Engineer: An arginine on a loop stands out at the site on our target, RNA polymerase subunit sigma-24 from Actinomycetes. The binder is an antibody Fv, numbered sequentially along each chain.

Target: MTPVPRQAGIVRDFKVALEAGDVEALVSLLDPGVTAIADGGGQVSTTLRPIEGAERGARSLLLLQDRLKDLTILERTINGQPGLIAQQDGVTVSVYAFEVAGDRITRIWAVRNPEKLRPWTTG

Starting design: VH: EVQLVQSGAEVKKPGASVKVSCKASGYTFQSYDIHWVRQAPGQGLEWIGGIYIKIGINFYRRKFQGRVTMTADTSTSTVYMELSSLRSEDTAVYYCARFETKKVKLDYWGQGTLVTVSS VL: DVQVTQSPSSLSASVGDRVTITCRSSESLLTDLGKNTLSWYLHKPGKAPQLLIYEADKLESGVPDRFSGSGSGTDFTLTISSLQPEDFATYYCQQTLYQPLTFGQGTKVEIK

Predicted complex (target, then binder):
């Protein structure tokens, strides 16, 4: 288990890489066996299939973010752990949550469902 | 050994709410998710939704949106499903099941909780 | 929603028989990683459902090898090579690629 301060640093580095569109930096933060879940929930048709692998994961997350122009990415606590939110005009449109082992991210949840974002839209 | 143990049977009147618990043991609780599935008498299995345990975010089948709430308590390794505004057609056995993300499967199931809604 | 339709709805068989059940999906369940996101379950009244097969053809740990799965894309088959007394149950396929997750209507396997 990675300590919370170290996990926060990894999440911050992820935010910086994501904002820069830096595929190589993103890949360097990801475990080779990383899985990423992009969830639109029952409100929007999405796949439950995880995106597997550091390069595939990084490119897919960049493509997902690129579809949401003019985003502000903020560090936030997600269920007691370091995470990110993306806001458009002050409204949270995405939540990113992470699982970290050692110095690498092993799982990512990217959630875009408005109903699933209710806890974050009020605070 | 992986186990999911659910709370006991409930009898409710129309309009009431029910809260079913699902206590997990034998694995790292936050490494897997929990989905809920029900079976009404004489019917097949129906997926209700689930919760991403690690991040505390739920997802529901549209027909249940607004009536169902799923929560997790990591300190007790327990997931709860609350269904409100009960109707007779909500009479069913409700199952929790563990979801394994990489293989996209529901591998371990609780024993089921019968919820009877009758006037 | 992605529909999955089983055939037959019920069948009668004797111990030792070979049994096949089919499942057809309204959308392809084959991913770009070459995996078919379809599961098969066995369900008896008063018991929890039991996962038999995942990814269309992968046998779940602890499940007897008389159970096998096959198929790709939209068409899938569960085969029981030699039916045993404990196999009389209702069988369900489930697609796990798209939300909402959807089950077939079930196939009841009864003793002849």
């Amino acid at each position: 288990m990675t300590p919370v301060p170290r996990q926060a640093g990894i999440v911050r580095d992820f935010k910086v890489a994501l904002e820069a569109g830096d595929v190589e930096a993103l890949v360097s933060l990801l475990d080779p066996g990383v899985t990423a879940i992009a969830d639109g929930g029952g409100q929007v048709s999405t796949t439950l299939r995880p995106i597997e692998g550091a390069e595939r994961g990084a490119r897919s997350l960049l493509l997902l973010q690129d579809r949401l122009k003019d985003l502000t990415i903020l560090e936030r606590t997600i269920n007691g752990q370091p995470g990110l939110i993306a806001q458009q005009d002050g409204v949270t449109v995405s939540v990113y949550a992470f699982e970290v082992a050692g110095d690498r991210i092993t799982r990512i949840w990217a959630v875009r469902n408005p109903e699933k974002l209710r806890p974050w839209t009020t605070g | 050994e992986v186990q999911l143990v659910q709370s006991g049977a409930e009898v409710k009147k129309p309009g009431a709410s029910v809260k079913v618990s699902c206590k997990a043991s034998g694995y790292t609780f936050q490494s897997y998710d929990i989905h809920w599935v029900r079976q009404a008498p004489g019917q097949g299995l129906e997926w209700i939704g689930g919760i991403y345990i690690k991040i505390g975010i739920n997802f529901y089948r549209r027909k249940f949106q607004g009536r169902v709430t799923m929560t997790a308590d990591t300190s007790t390794s327990t997931v709860y499903m609350e269904l409100s505004s009960l109707r007779s057609e909500d009479t069913a056995v409700y199952y929790c099941a563990r979801f394994e993300t990489k293989k996209v499967k529901l591998d371990y199931w609780g024993q089921g909780t019968l919820v009877t809604v009758s006037s | 929603d992605v529909q999955v339709t089983q055939s037959p709805s019920s069948l009668s068989a004797s111990v030792g028989d070979r049994v096949t059940i089919t499942c057809r999906s309204s959308e392809s369940l084959l991913t770009d990683l070459g995996k078919n996101t379809l599961s098969w379950y066995l369900h008896k009244p008063g018991k929890a459902p039991q996962l038999l097969i995942y990814e269309a053809d992968k046998l779940e740990s602890g499940v007897p090898d008389r159970f096998s799965g096959s198929g790709s894309g939209t068409d899938f088959t569960l085969t029981i090579s030699s039916l045993q007394p404990e196999d009389f149950a209702t069988y369900y396929c489930q697609q796990t690629l798209y939300q909402p997750l959807t089950f077939g209507q079930g196939t009841k396997v009864e003793i002849k």

Analyst: Every structure here is computed, and each mutation's effect is inferred from the modelled interface rather than measured. The start has no reliable pose, so its contacts are unknown.

Engineer: What comes of T to Y at position 96 in VL, in CDR-L3?

Analyst: Predicted affinity decreases. The pose remains uncertain, so contacts offer no explanation.

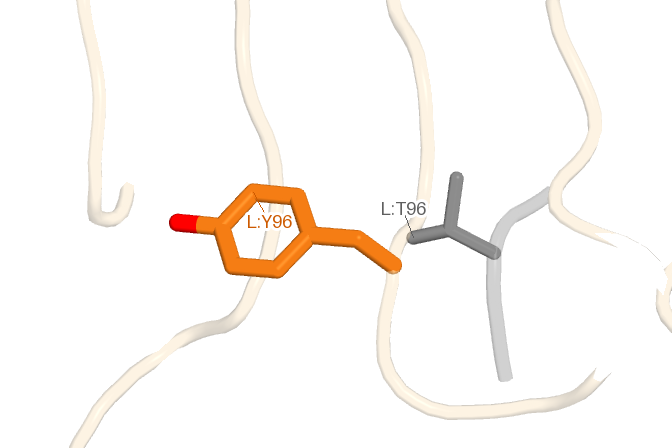
VL T to Y at position 96 has no target residue near enough to draw; close-ups show old side chains gray, new ones orange and target residues blue. Dashes in these pictures mark polar contacts in a single prediction; only those that persist from model to model count as bonds in the text.

Engineer: And Y to K at position 52 in VH (CDR-H2), with L to Q at position 97 in VL?

Analyst: The pair is computed to be unfavorable, again without a dependable pose.

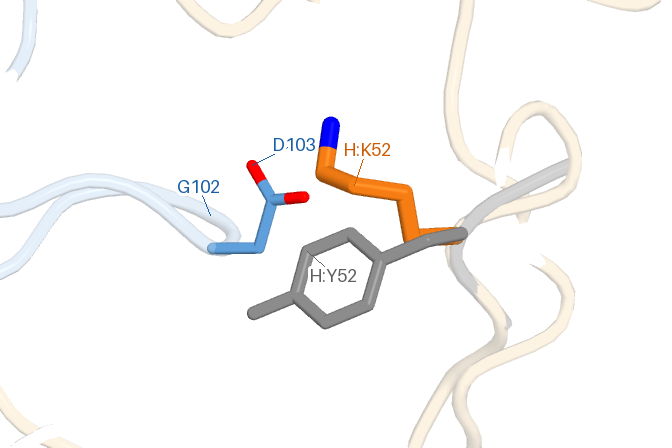
VH Y to K at position 52 appears near target G102 and D103, with the old binder overlaid on the new pose.

Engineer: What about I to V at position 57 in VH, with T to I at position 31 in VL (CDR-L1)?

Analyst: Computed binding goes down, and the placement stays unresolved.

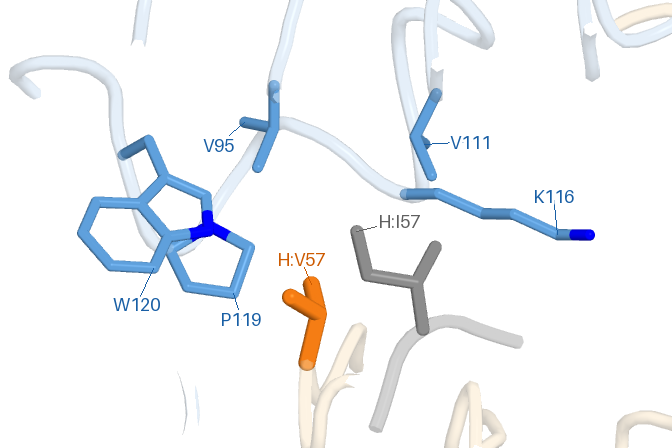
VH I to V at position 57 is shown with target V95, V111 and W120.

Engineer: Suppose VH takes Y to F at position 52 and F to W at position 59.

Analyst: That variant is predicted to bind more weakly, with no trustworthy contacts to interpret.

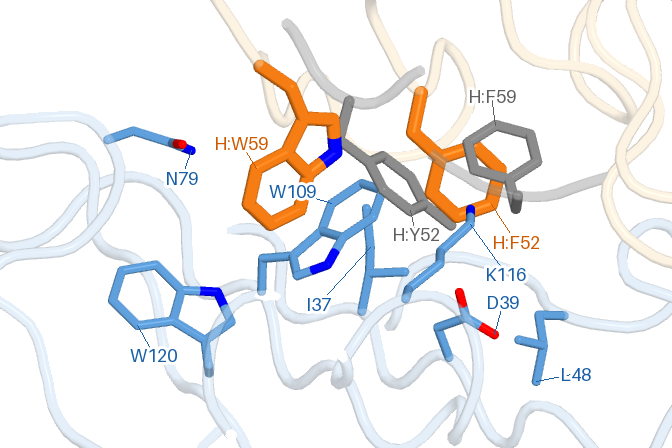
VH Y to F at position 52 and F to W at position 59 appear with target D39, W109 and K116.

Engineer: How does K to D at position 35 in VL, in CDR-L1, fare?

Analyst: Predicted affinity increases greatly, and this becomes the working design. A clear pose emerges, with VL D35 forming a salt bridge to target R49. The lysine probably repelled that arginine, whereas aspartate attracts it.

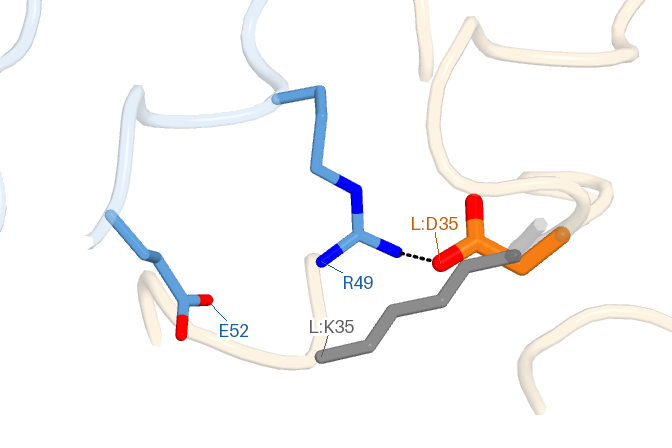
VL K to D at position 35 is shown with target R49 and E52.

Engineer: Next is T to V at position 101 in VH (CDR-H3), with L to I at position 97 in VL.

Analyst: VH T101 rests against target P50, while VL L97 contacts target T47 and shares a backbone hydrogen bond with L48. Computed binding goes down sharply, and the pose becomes uncertain. Losing the hydroxyl or adding a branch near the backbone could be responsible.

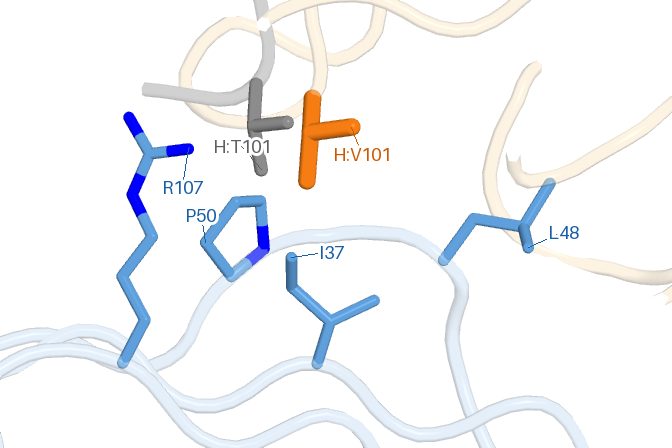
VH T to V at position 101 appears with target I37, L48 and P50.

Engineer: And F to L at position 99 in VH, with L to H at position 97 in VL?

Analyst: VH F99 grazes target L48, and VL L97 lies along target T47 and L48. This step is computed to be highly unfavorable, leaving no reliable pose. Leucine may suit VL position 97 best, but it is never changed alone.

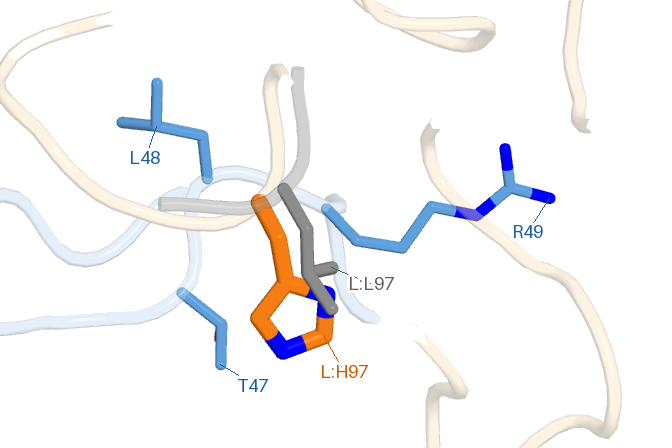
VL L to H at position 97 is drawn with target T47, L48 and R49.

Engineer: What if VH gets Y to W at position 32 and Y to R at position 52?

Analyst: VH Y32, in CDR-H1, has no consistent contact. VH Y52 nestles against target I37, D39 and W109, hydrogen bonding to D39. Predicted affinity decreases steeply, and the pose is unresolved. Arginine could pair with aspartate, but perhaps cannot replace the ring's fit.

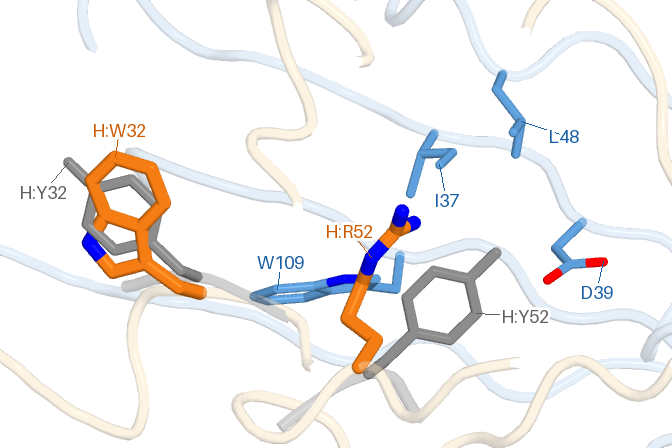
VH Y to R at position 52 and Y to W at position 32 are overlaid on the earlier pose, with target I37, D39 and W109.

Engineer: What does T to D at position 31 in VL do?

Analyst: The threonine leans on target R49. The mutation is predicted to diminish binding greatly, and no dependable pose remains. An acid near arginine looks sensible, so the contacts don't explain this.

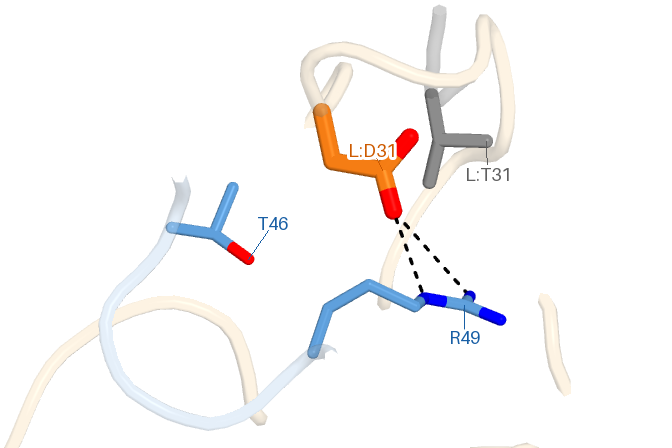
VL T to D at position 31 appears with target T46 and R49.

Engineer: How about N to P at position 58 in VH, with Y to K at position 98 in VL?

Analyst: VH N58 has no lasting contact, and VL Y98 sits against target T47. The variant is predicted to bind far more tightly, and both mutations are kept. The proline only brushes target K116, and the lysine skims target S45 through L48. VH I57 gains contact with target V95, while VL Q99 eases off target L48. Proline might stiffen CDR-H2 helpfully, but neither mutation can be credited alone.

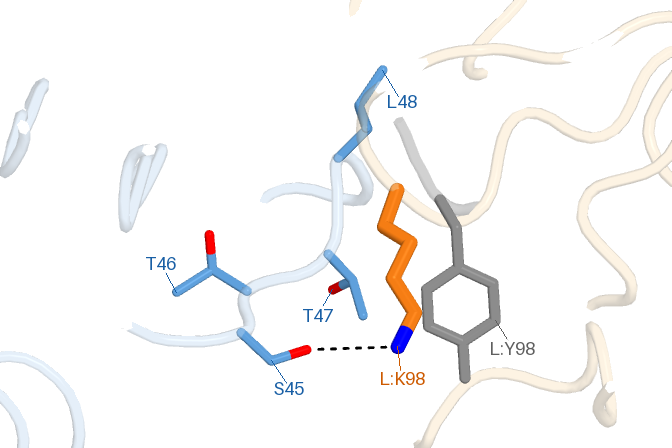
VL Y to K at position 98 is shown with target S45, T46, T47 and L48.

Engineer: Take V to A at position 104 in VH, with L to Y at position 33 in VL.

Analyst: VH V104 touches target L48 and R49, and VL L33 also meets R49. Computed binding goes down. The tyrosine reaches target R49, E52 and R56, hydrogen bonding to the E52 backbone, and VL Q99 regains target L48. However, the alanine holds no stable contact and VH F99 loses target L48. Lost CDR-H3 packing may outweigh the gains.

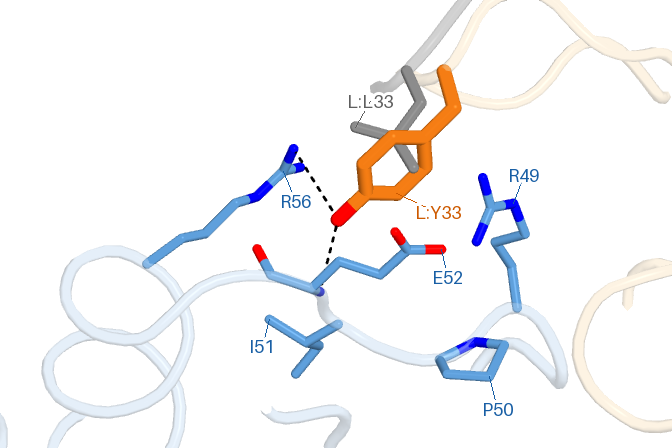
VL L to Y at position 33 appears with target R49, E52 and R56.

Engineer: What about Q to T at position 30 in VH, with T to D at position 31 in VL?

Analyst: The VH Q30 backbone hydrogen bonds to target R107, and VL T31 contacts target R49. The pair is predicted to boost binding and joins the working design. VH T30 keeps the backbone bond and VL D31 adds a salt bridge to target R49, though VH I57 loses target V95. Since this aspartate alone is computed to be unfavorable in the earlier design, its value likely depends on the other mutations now present.

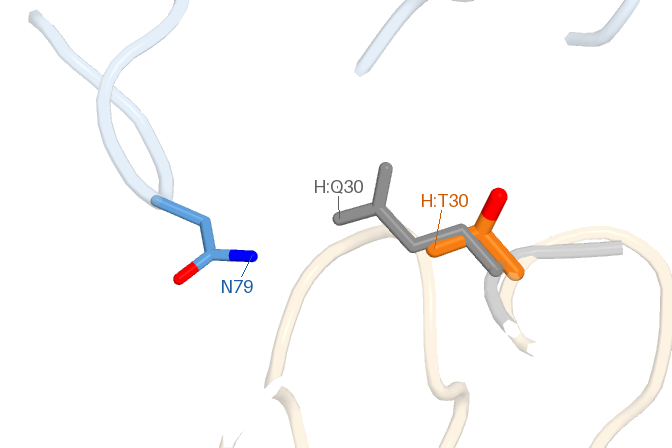
VH Q to T at position 30 is drawn with target N79.

Engineer: And K to R at position 102 with V to A at position 104, both in VH?

Analyst: VH K102 bonds through its backbone to target R49, and VH V104 covers target L48 and R49. Predicted affinity decreases greatly. The arginine keeps that bond and adds a salt bridge to target E52, but the alanine touches only R49. Despite some gains elsewhere, VH I57, VH T101 and VL L33 lose target W120, P50 and R49, respectively. Both steps with this alanine suggest valine's bulk matters, though neither isolates it.

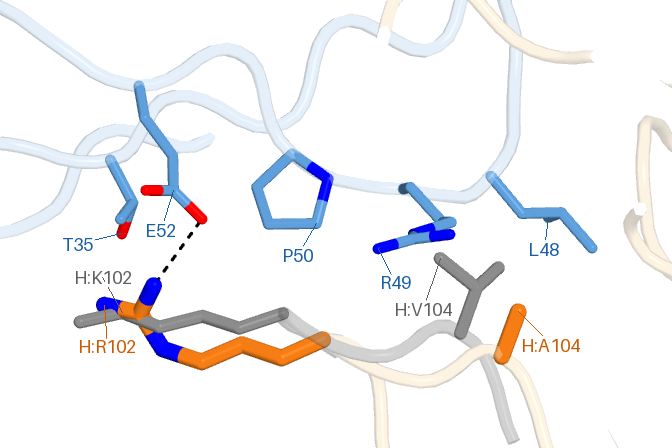
VH K to R at position 102 and V to A at position 104 appear with target L48, R49 and E52.

Engineer: How does I to F at position 55 in VH fare?

Analyst: The isoleucine fits against target A97 and W109. The mutation is computed to be strongly unfavorable, with no settled pose. The ring is probably too bulky for that spot on the strands.

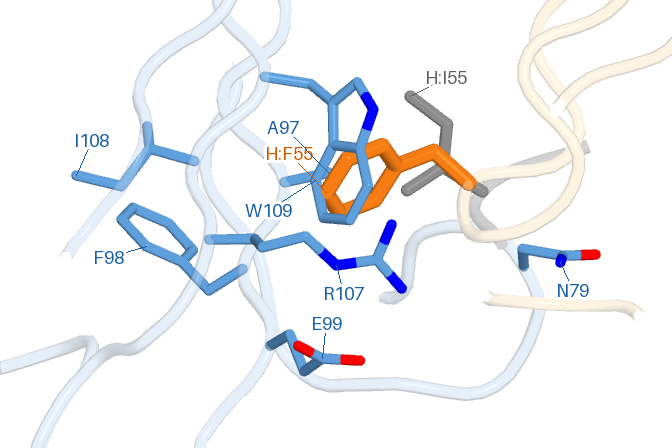
VH I to F at position 55 is overlaid on the earlier pose, with target A97, E99 and W109.

Engineer: Consider Y to H at position 52 in VH, with D to R at position 35 in VL.

Analyst: VH Y52 engages target I37, D39 and W109, and VL D35 pairs with target R49. The variant is predicted to bind much more weakly. The histidine retains only W109. The arginine bridges to target E52 but puts positive charge against R49, which VL L33 no longer touches. Repulsion and the lost tyrosine contacts plausibly outweigh new contacts elsewhere.

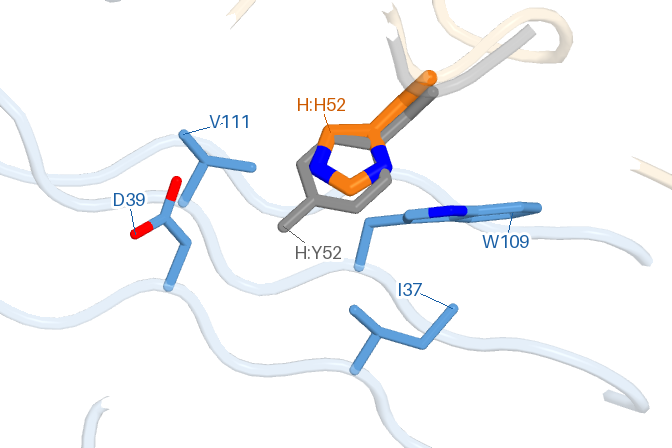
VH Y to H at position 52 is shown with target I37, D39 and W109.

Engineer: What follows from K to F at position 54 in VH, with Q to A at position 99 in VL?

Analyst: VH K54 lies against target E99 and W109, its backbone bonding to N79. VL Q99 grazes target D39 and L48. Computed binding goes down. The phenylalanine keeps the lysine's contacts and adds target Q81, while the alanine brushes target S45, T46 and L48. Removing positive charge near target E99 may be the cost.

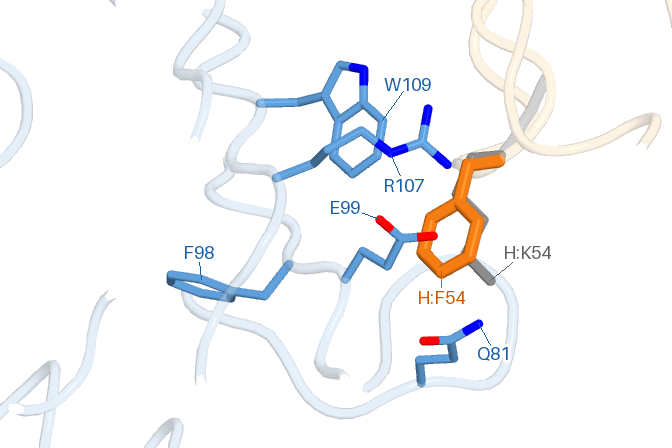
VH K to F at position 54 appears with target Q81, E99 and W109.

Engineer: And S to D at position 31 in VH?

Analyst: The serine lightly contacts target R107. Predicted affinity is essentially unchanged, so the working design stands. The aspartate forms a salt bridge with R107 but also nears target E99, so attraction and repulsion may cancel.

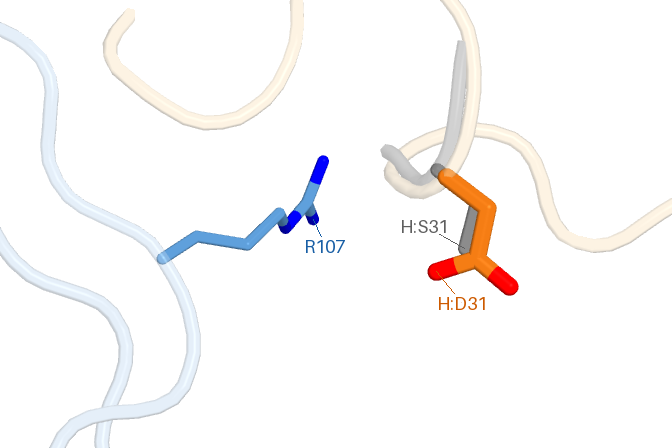
VH S to D at position 31 is drawn with target R107.

Engineer: Which design is best overall?

Analyst: The one carrying VH T30 and P58 with VL D31, D35 and K98. It has a confidently modelled interface and is predicted to bind far more tightly than the start.

Final design: VH: EVQLVQSGAEVKKPGASVKVSCKASGYTFTSYDIHWVRQAPGQGLEWIGGIYIKIGIPFYRRKFQGRVTMTADTSTSTVYMELSSLRSEDTAVYYCARFETKKVKLDYWGQGTLVTVSS VL: DVQVTQSPSSLSASVGDRVTITCRSSESLLDDLGDNTLSWYLHKPGKAPQLLIYEADKLESGVPDRFSGSGSGTDFTLTISSLQPEDFATYYCQQTLKQPLTFGQGTKVEIK

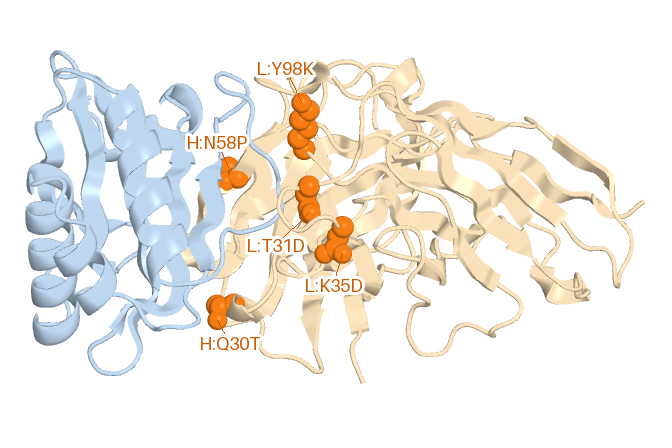
The whole final complex shows the target in pale blue, the binder in pale orange and side chains differing from the start as orange spheres.

Engineer: So what does this target want from a binder?

Analyst: The predictions favor acids around target R49: VL D35 most clearly, alongside E55 and, depending on context, D31. They also favor nonpolar packing along the target's T47 to P50 loop, supplied by VH F99, T101 and V104 and VL L33, L97 and L101. Backbone hydrogen bonds from VH K102 and VL L97 hold the same loop.

On the strands around target W109, they favor a hydrogen-bonding aromatic at VH Y52, a compact hydrophobe at VH I55 and possibly the charge of VH K54. VH I57 and F59 extend the packing to target V111, K116 and W120, while the VH T30 backbone holds target R107.

They argue against positive charge at VL position 35 and a ring at VH position 55. More tentatively, given the paired mutations, they argue against replacing VH Y52 or VL L97, or shrinking VH V104.